Designing a nanobody against a Cupriavidus acetyltransferase

A phenylalanine on a target helix, surrounded by both loop and framework residues of the nanobody, is the landmark of this site. The target is a GCN5-related N-acetyltransferase from Cupriavidus. All structures and binding outcomes here are computed predictions, not measurements.

Target sequence: MIRDMRIRAAGPADVAAITEVFHACGLMGGDIDPSSSLYSLAVQGEKVIGCACGEVHEETVIIQAAAVLDQYRGRQVATHLVRAILMRARANGCTRAAVLTSEHPAFFARFGFTLTALDDMPQKMKLTTDFLRRFGARTHYMCRHLD

Starting nanobody: QVQLVETGGGLVQPGGSLRLSCTASGFTFSNSFMNWVRQAPGKGLEWLSGIDGDGGNTYYADSVKGRFTISRDNAKNTLYLQMNSLQPDDTAVYFCAKLDISILRNVLVPYSRWYWGQGTQVTVSS

Computed backbone of the complex, before any changes:
Amino acid sequence: MIRDMRIRAAGPADVAAITEVFHACGLMGGDIDPSSSLYSLAVQGEKVIGCACGEVHEETVIIQAAAVLDQYRGRQVATHLVRAILMRARANGCTRAAVLTSEHPAFFARFGFTLTALDDMPQKMKLTTDFLRRFGARTHYMCRHLD
Amino acid sequence: QVQLVETGGGLVQPGGSLRLSCTASGFTFSNSFMNWVRQAPGKGLEWLSGIDGDGGNTYYADSVKGRFTISRDNAKNTLYLQMNSLQPDDTAVYFCAKLDISILRNVLVPYSRWYWGQGTQVTVSS
């Protein structure tokens, strides 16, 4: 556990810090808009060290990003970020959570997510899966109930 | 604010051709991976083609490979889709789409976000 770490919601003043985290984790040219999604931040002192994003579609939250700066990985930062997104999703009336992950299905399995059939994906996630497959990426669509 | 506006749709006979255009504003077009996506009546979204920011690499779904050509003009902030050998099952609303994505690994969930235009109707009918 990282000393003095806390989790908070993102606001408009956090766009630069979110952008820095995503750029350090390989996002190029992204346009971050925290007003359109649920952004949660992991903060140590004044420094943003990780970020997660959930997008609400009807009663389902889709975890669309979760990234932690390299030097802070392996210290349960991602665990706290995912928990925060799920808590905020429940507060927004979501009864289901979904995620598309390529390399970390075991992490989400520990959160009670299970592999889910492609035919049950929202069309947006199916489109992302089709796109990533063209680049040779394998993806895992996983869901859980939140009630 | 990302804005994408598609034009160039219309009615065409089987075997015909159309060229779609998409004018982009509100973001740095030359840094963005751009895509064409369609939705046939009563069907889901189908990814068709993508192009990287400098136009160096293009990608196609098997259903359109060899018939459709994606291109971009970064000086005009415009994305194009040249569609040849059109058939009735190509009838759909065609969307210009911006994809913000992390292709690199070592993150728990890579960032991905789609932005859409309003679409332009293409109808292939005799």
């Amino acid at each position: 556990m990282i000393r003095d770490m806390r989790i908070r919601a993102a606001g408009p003043a956090d766009v630069a810090a979110i952008t820095e985290v995503f750029h350090a984790c390989g996002l190029m040219g992204g346009d971050i808009d925290p007003s359109s999604s649920l952004y949660s931040l992991a903060v140590q002192g004044e420094k943003v060290i990780g970020c997660a994003c959930g997008e609400v579609h009807e009663e389902t939250v889709i975890i669309q990003a979760a990234a932690v700066l390299d030097q802070y990985r392996g210290r349960q930062v991602a665990t706290h970020l995912v928990r925060a997104i799920l808590m905020r999703a429940r507060a927004n009336g979501c009864t289901r959570a979904a995620v598309l992950t390529s390399e970390h299905p075991a992490f989400f399995a520990r959160f009670g997510f299970t592999l889910t059939a492609l035919d049950d994906m929202p069309q947006k996630m199916k489109l992302t899966t089709d796109f990533l497959r063209r680049f040779g990426a394998r993806t895992h669509y996983m869901c859980r109930h939140l009630d | 604010q990302v804005q994408l506006v598609e034009t160039g749709g219309g009615l065409v006979q089987p075997g015909g051709s159309l060229r779609l255009s998409c004018t982009a504003s509100g973001f740095t077009f030359s840094n963005s991976f751009m895509n064409w996506v369609r939705q046939a009546p009563g069907k889901g979204l189908e990814w068709l083609s993508g192009i990287d920011g400098d136009g160096g690499n293009t990608y196609y779904a098997d259903s359109v490979k060899g018939r459709f050509t994606i291109s971009r003009d970064n000086a005009k902030n415009t994305l194009y889709l040249q569609m040849n050998s059109l058939q009735p099952d190509d009838t759909a609303v065609y969307f210009c789409a911006k994809l913000d994505i992390s292709i690199l690994r070592n993150v728990l969930v890579p960032y991905s976000r789609w932005y859409w235009g309003q679409g332009t109707q293409v109808t292939v009918s005799s």

Numbering is sequential along each chain, not by an antibody scheme. The landmark is target Phe131, and nearby the binder's long third binding loop, CDR3, runs along the target strand carrying Gln64 to Ala66. Each candidate makes one replacement in the baseline, the best design so far.

1. Does Ser112Gln, at a CDR3 residue whose backbone hydrogen-bonds to that of target Gln64, leave binding intact? No, it is predicted to impair binding. No reliable pose emerges, so the cause is uncertain, though a long polar side chain may be hard to accommodate here.

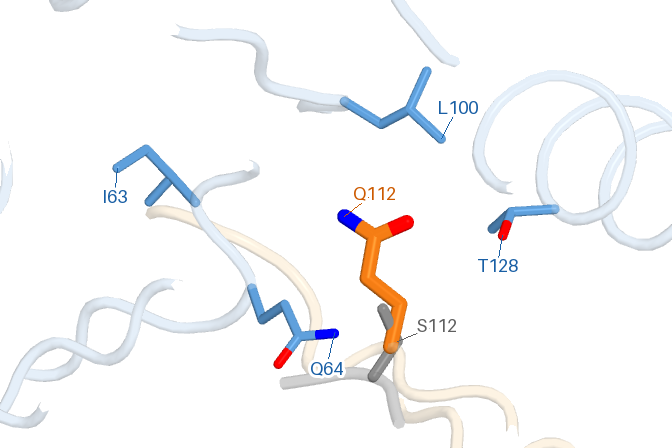
Ser112Gln, with the old side chain gray, the new one orange, and target Ile63, Gln64, Leu100 and Thr128 blue. The close-ups each come from a single predicted structure, whose polar contacts are dashed; the text goes by what most predictions agree on, which may be fewer bonds.

2. Is Lys98Arg, where the binder's lysine only grazes target Asp31, a help, a hindrance or neither? A large hindrance, by prediction. The complex cannot be placed with confidence, and so faint an original contact does not explain the loss.

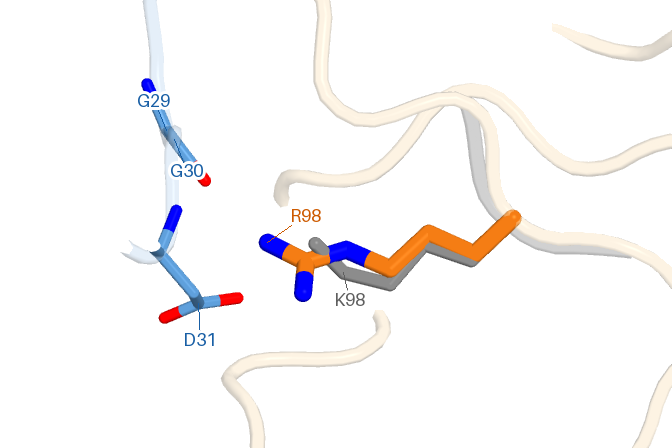
Lys98Arg laid onto the baseline's pose, near target Gly29, Gly30 and Asp31.

3. Would Ser112Phe, replacing the serine bonded to target Gln64's backbone, be worth keeping? Not especially; predicted binding barely changes, and serine stays. The ring meets target Ile62, Gln64, Leu100 and Thr128, but other contacts shift, and binder Ile101 leaves target Phe131. Gains and losses may cancel.

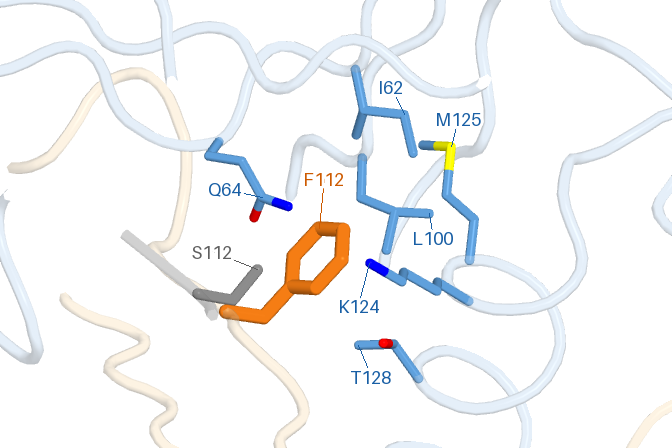
Ser112Phe among target Ile62, Gln64, Leu100, Lys124, Met125 and Thr128.

4. Is Arg105Lys, at a CDR3 arginine resting against target Glu103, predicted to give the better binder? No, a comparable one. Lysine only brushes Glu103, suggesting that close packing there matters little, at least while the positive charge remains.

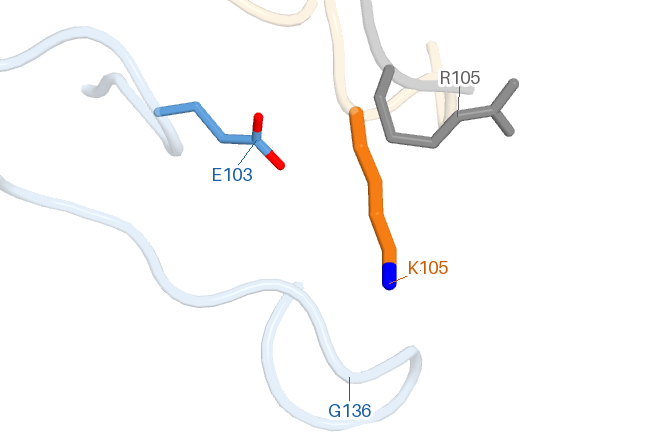
Arg105Lys beside target Glu103 and Gly136.

5. Does Tyr111Arg, removing a CDR3 ring nestled against target Phe22, Leu27, Ile32 and Ala65, leave binding intact? Yes, predicted binding is essentially untouched. Arginine lies against target Phe22 and Met28 and hydrogen-bonds to Tyr39 and the Gly30 backbone. These polar bonds may offset the lost aromatic packing.

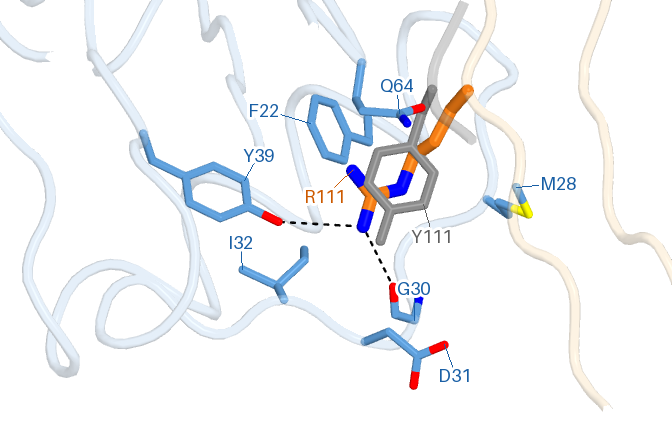
Tyr111Arg with target Phe22, Met28, Gly30, Ile32 and Tyr39.

6. What is the verdict on Gly53Pro, at a CDR2 position with no lasting target contact: help, hindrance or neither? Neither, really, in the prediction. Proline also stays clear of the target, and the loop apparently tolerates its rigidity.

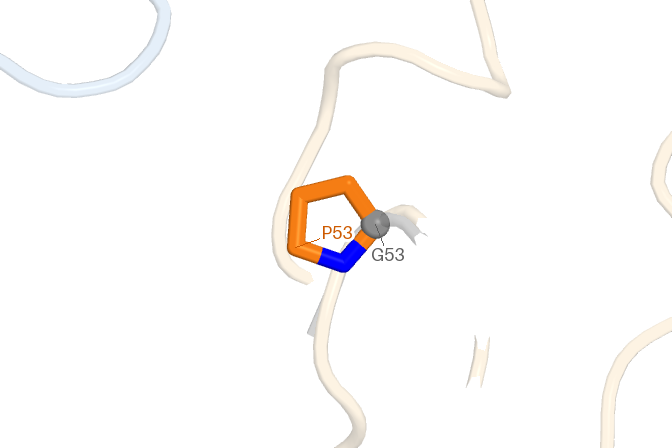
Gly53Pro, with no target residue close enough to draw.

7. Would Leu108Asn be worth adopting, where the CDR3 leucine sits among target Ala66, His104, Phe107 and Phe108 and bonds through its backbone to Ala66 and Thr101? No, predicted binding declines. The new contacts are uncertain, but a polar amide probably suits this largely hydrophobic pocket poorly.

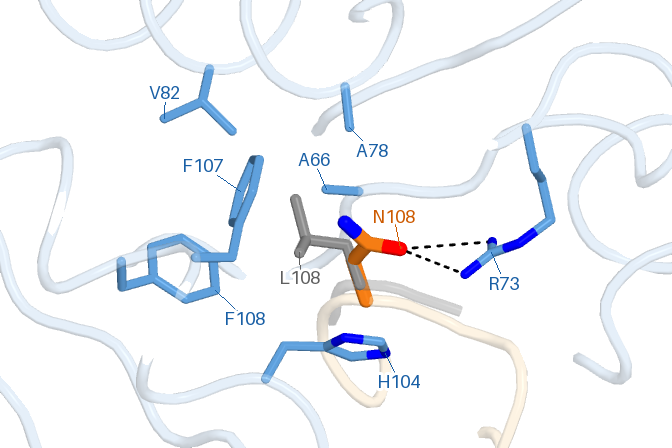
Leu108Asn among target Ala66, Ala78, His104, Phe107 and Phe108.

8. Is Arg113Leu, at a CDR3 arginine hydrogen-bonded to target Ser36, expected to bind better? No, far worse. There is no dependable pose to inspect, but leucine's side chain offers neither hydrogen bonds nor charge, and either loss could matter.

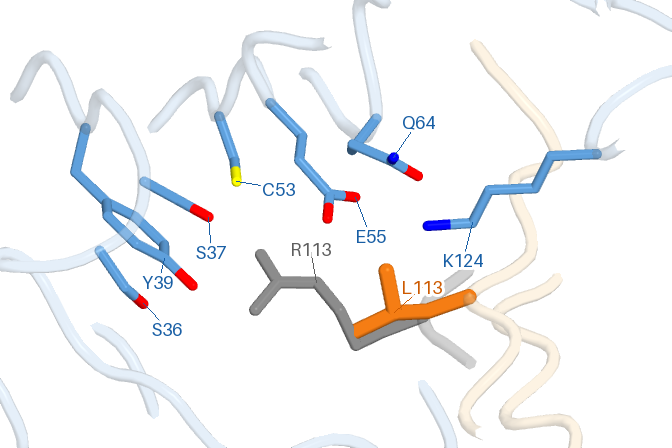
Arg113Leu near target Ser36, Ser37, Tyr39 and Glu55.

9. Does binding survive Asn106Trp, at a CDR3 residue whose backbone hydrogen-bonds to target Arg73? No, it is predicted to suffer badly. With no trustworthy pose, one can only suspect that the bulky ring disturbs the loop's shape.

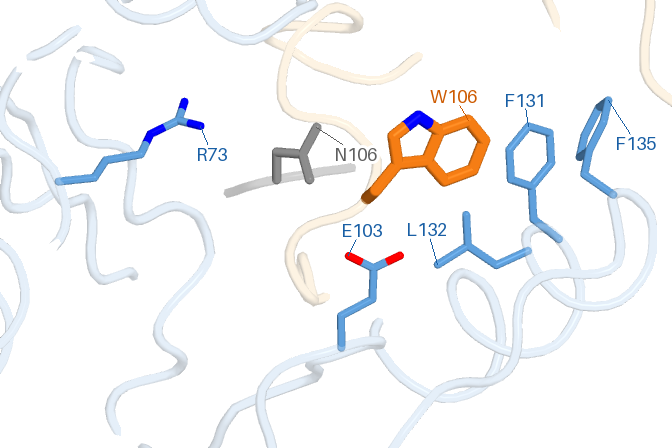
Asn106Trp laid onto the baseline's pose, with target Arg73, Glu103, Phe131, Leu132 and Phe135.

10. Does Phe27Tyr, at a CDR1 residue making no consistent target contact, help or hinder? Neither, as modelled. Tyrosine just reaches target Asp31, and binder Arg105 gains a salt bridge to target Glu103, but these seem to add little. The starting nanobody remains the baseline.

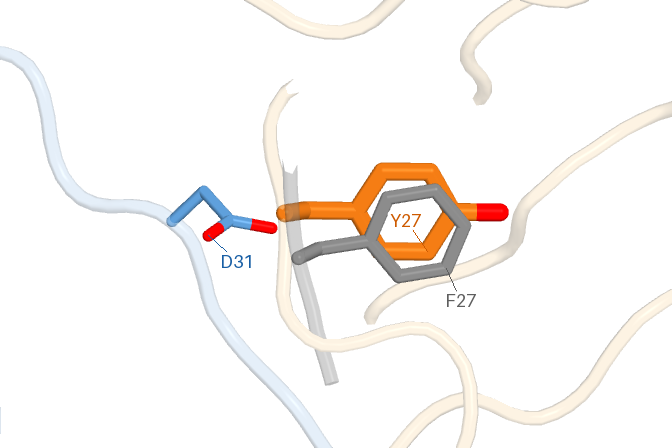
Phe27Tyr near target Asp31.

11. Would Pro110Leu, where the CDR3 proline only skims target Gln64 and Leu100, be worth keeping? Yes, predicted binding improves, and this becomes the baseline. Leucine contacts target Leu100, Thr101, Ser102 and Thr139, and its backbone pairs with that of Leu100. Unlike proline, it has a backbone NH to donate. The new bond and packing plausibly outweigh losses elsewhere, including binder Val109's backbone bond to target Ala66.

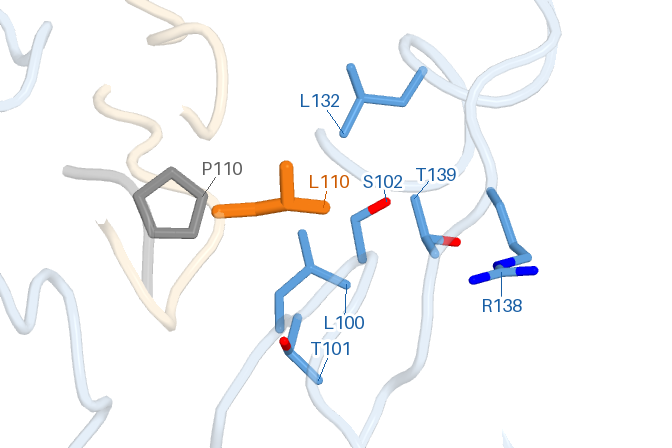
Pro110Leu with target Leu100, Thr101, Ser102 and Thr139.

12. Is Val109Ala, trimming a CDR3 side chain set against target Ile63, Gln64, Ala65, Val99 and Phe108, predicted to give the better binder? Yes, and it joins Leu110 in the baseline. Alanine touches only target Ile63 and Ala65, and binder Leu110 loses some packing, but the backbones of binder Arg105 and Ser112 gain hydrogen bonds to target His104 and Gln64, respectively. A smaller residue may let the loop settle more comfortably.

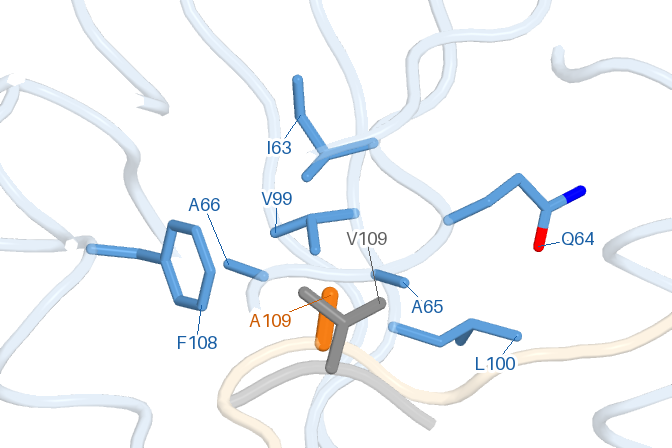
Val109Ala among target Ile63, Gln64, Ala65, Val99 and Phe108.

13. Does Ala109Glu, replacing the alanine beside target Ile63 and Ala65, leave binding intact? No, predicted binding falls sharply, so alanine stays. Glutamate reaches further, to target Val99, Thr101 and Phe108, and hydrogen-bonds to the backbones of Ala65 and Ala66. Burying a larger, charged group in this hydrophobic space probably costs more than those contacts return.

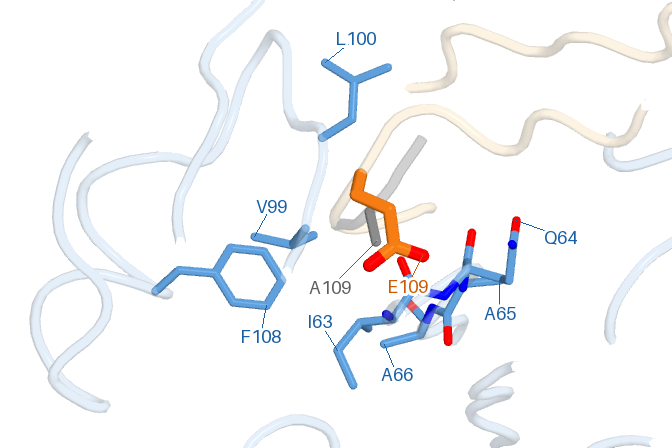
Ala109Glu among target Ile63, Ala65, Ala66, Val99 and Phe108.

14. Is Leu104His, at a CDR3 leucine lying over target Gly26 and Leu27, a help or a hindrance? Neither, by prediction, and leucine stays. Histidine keeps the Gly26 contact and hydrogen-bonds to target Cys25's backbone, perhaps an even trade for the lost packing.

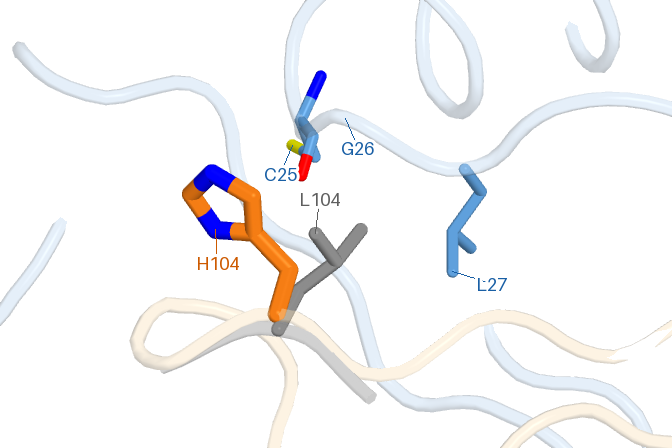
Leu104His beside target Cys25, Gly26 and Leu27.

15. With Leu110 and Ala109 in the binder, would Ser112Phe be worth adopting at the serine whose backbone bonds to target Gln64? Yes, predicted binding improves, and it is carried forward. Phenylalanine keeps that bond and fits against target Ile62, Gln64, Leu100, Lys124, Met125 and Thr128, while binder Leu110 regains target Thr101, Ser102 and Thr139. Since this replacement is neutral in the starting nanobody, one or both neighbouring changes probably help seat the ring.

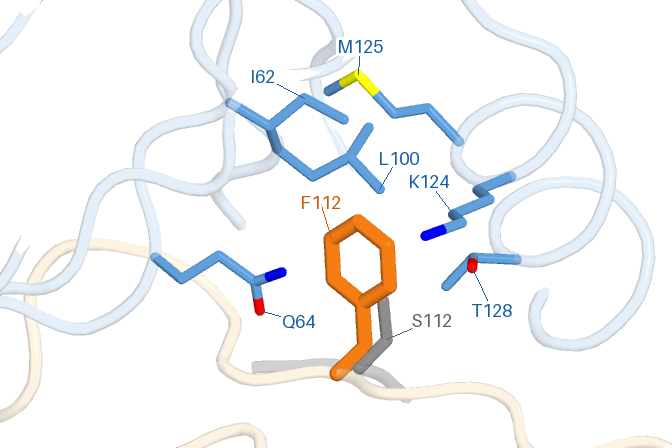
Ser112Phe surrounded by target Ile62, Gln64, Leu100, Lys124, Met125 and Thr128.

The best design overall combines Val109Ala, Pro110Leu and Ser112Phe. It is predicted to bind far better than the start, with a confidently modelled interface.

Final nanobody: QVQLVETGGGLVQPGGSLRLSCTASGFTFSNSFMNWVRQAPGKGLEWLSGIDGDGGNTYYADSVKGRFTISRDNAKNTLYLQMNSLQPDDTAVYFCAKLDISILRNVLALYFRWYWGQGTQVTVSS

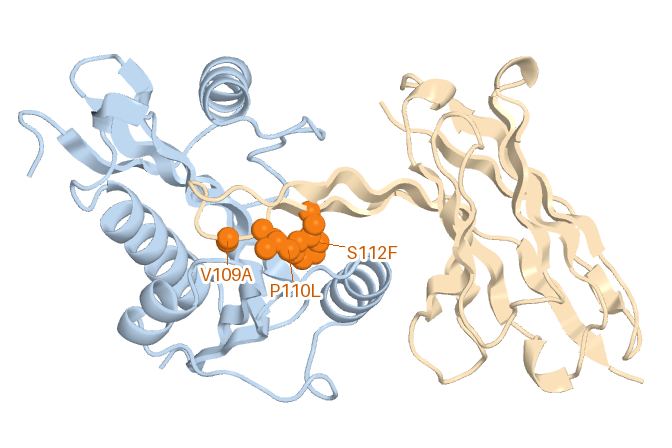
The final complex, with the target pale blue, the binder pale orange and the changed side chains as orange spheres.

What does this target want from a binder? The predictions favor a largely hydrophobic CDR3 stretch, hydrogen-bonded through its backbone to the target's strands. They prefer leucine at binder position 108, a small alanine at 109, leucine over proline at 110 and, in that setting, phenylalanine at 112. Around this core, binder Phe33, Trp47, Tyr59, Trp114 and Trp116 cover the helical surface bearing target Leu127, Phe131 and Phe135, though no candidate tests them.

The predictions also favor retaining binder Lys98, Asn106 and Arg113, while positions 27, 53, 104, 105 and 111 tolerate the replacements tried without benefit. They argue against polar amides at 108 and 112 and a buried charge at 109, where a suitable fit appears to matter more than extra contacts.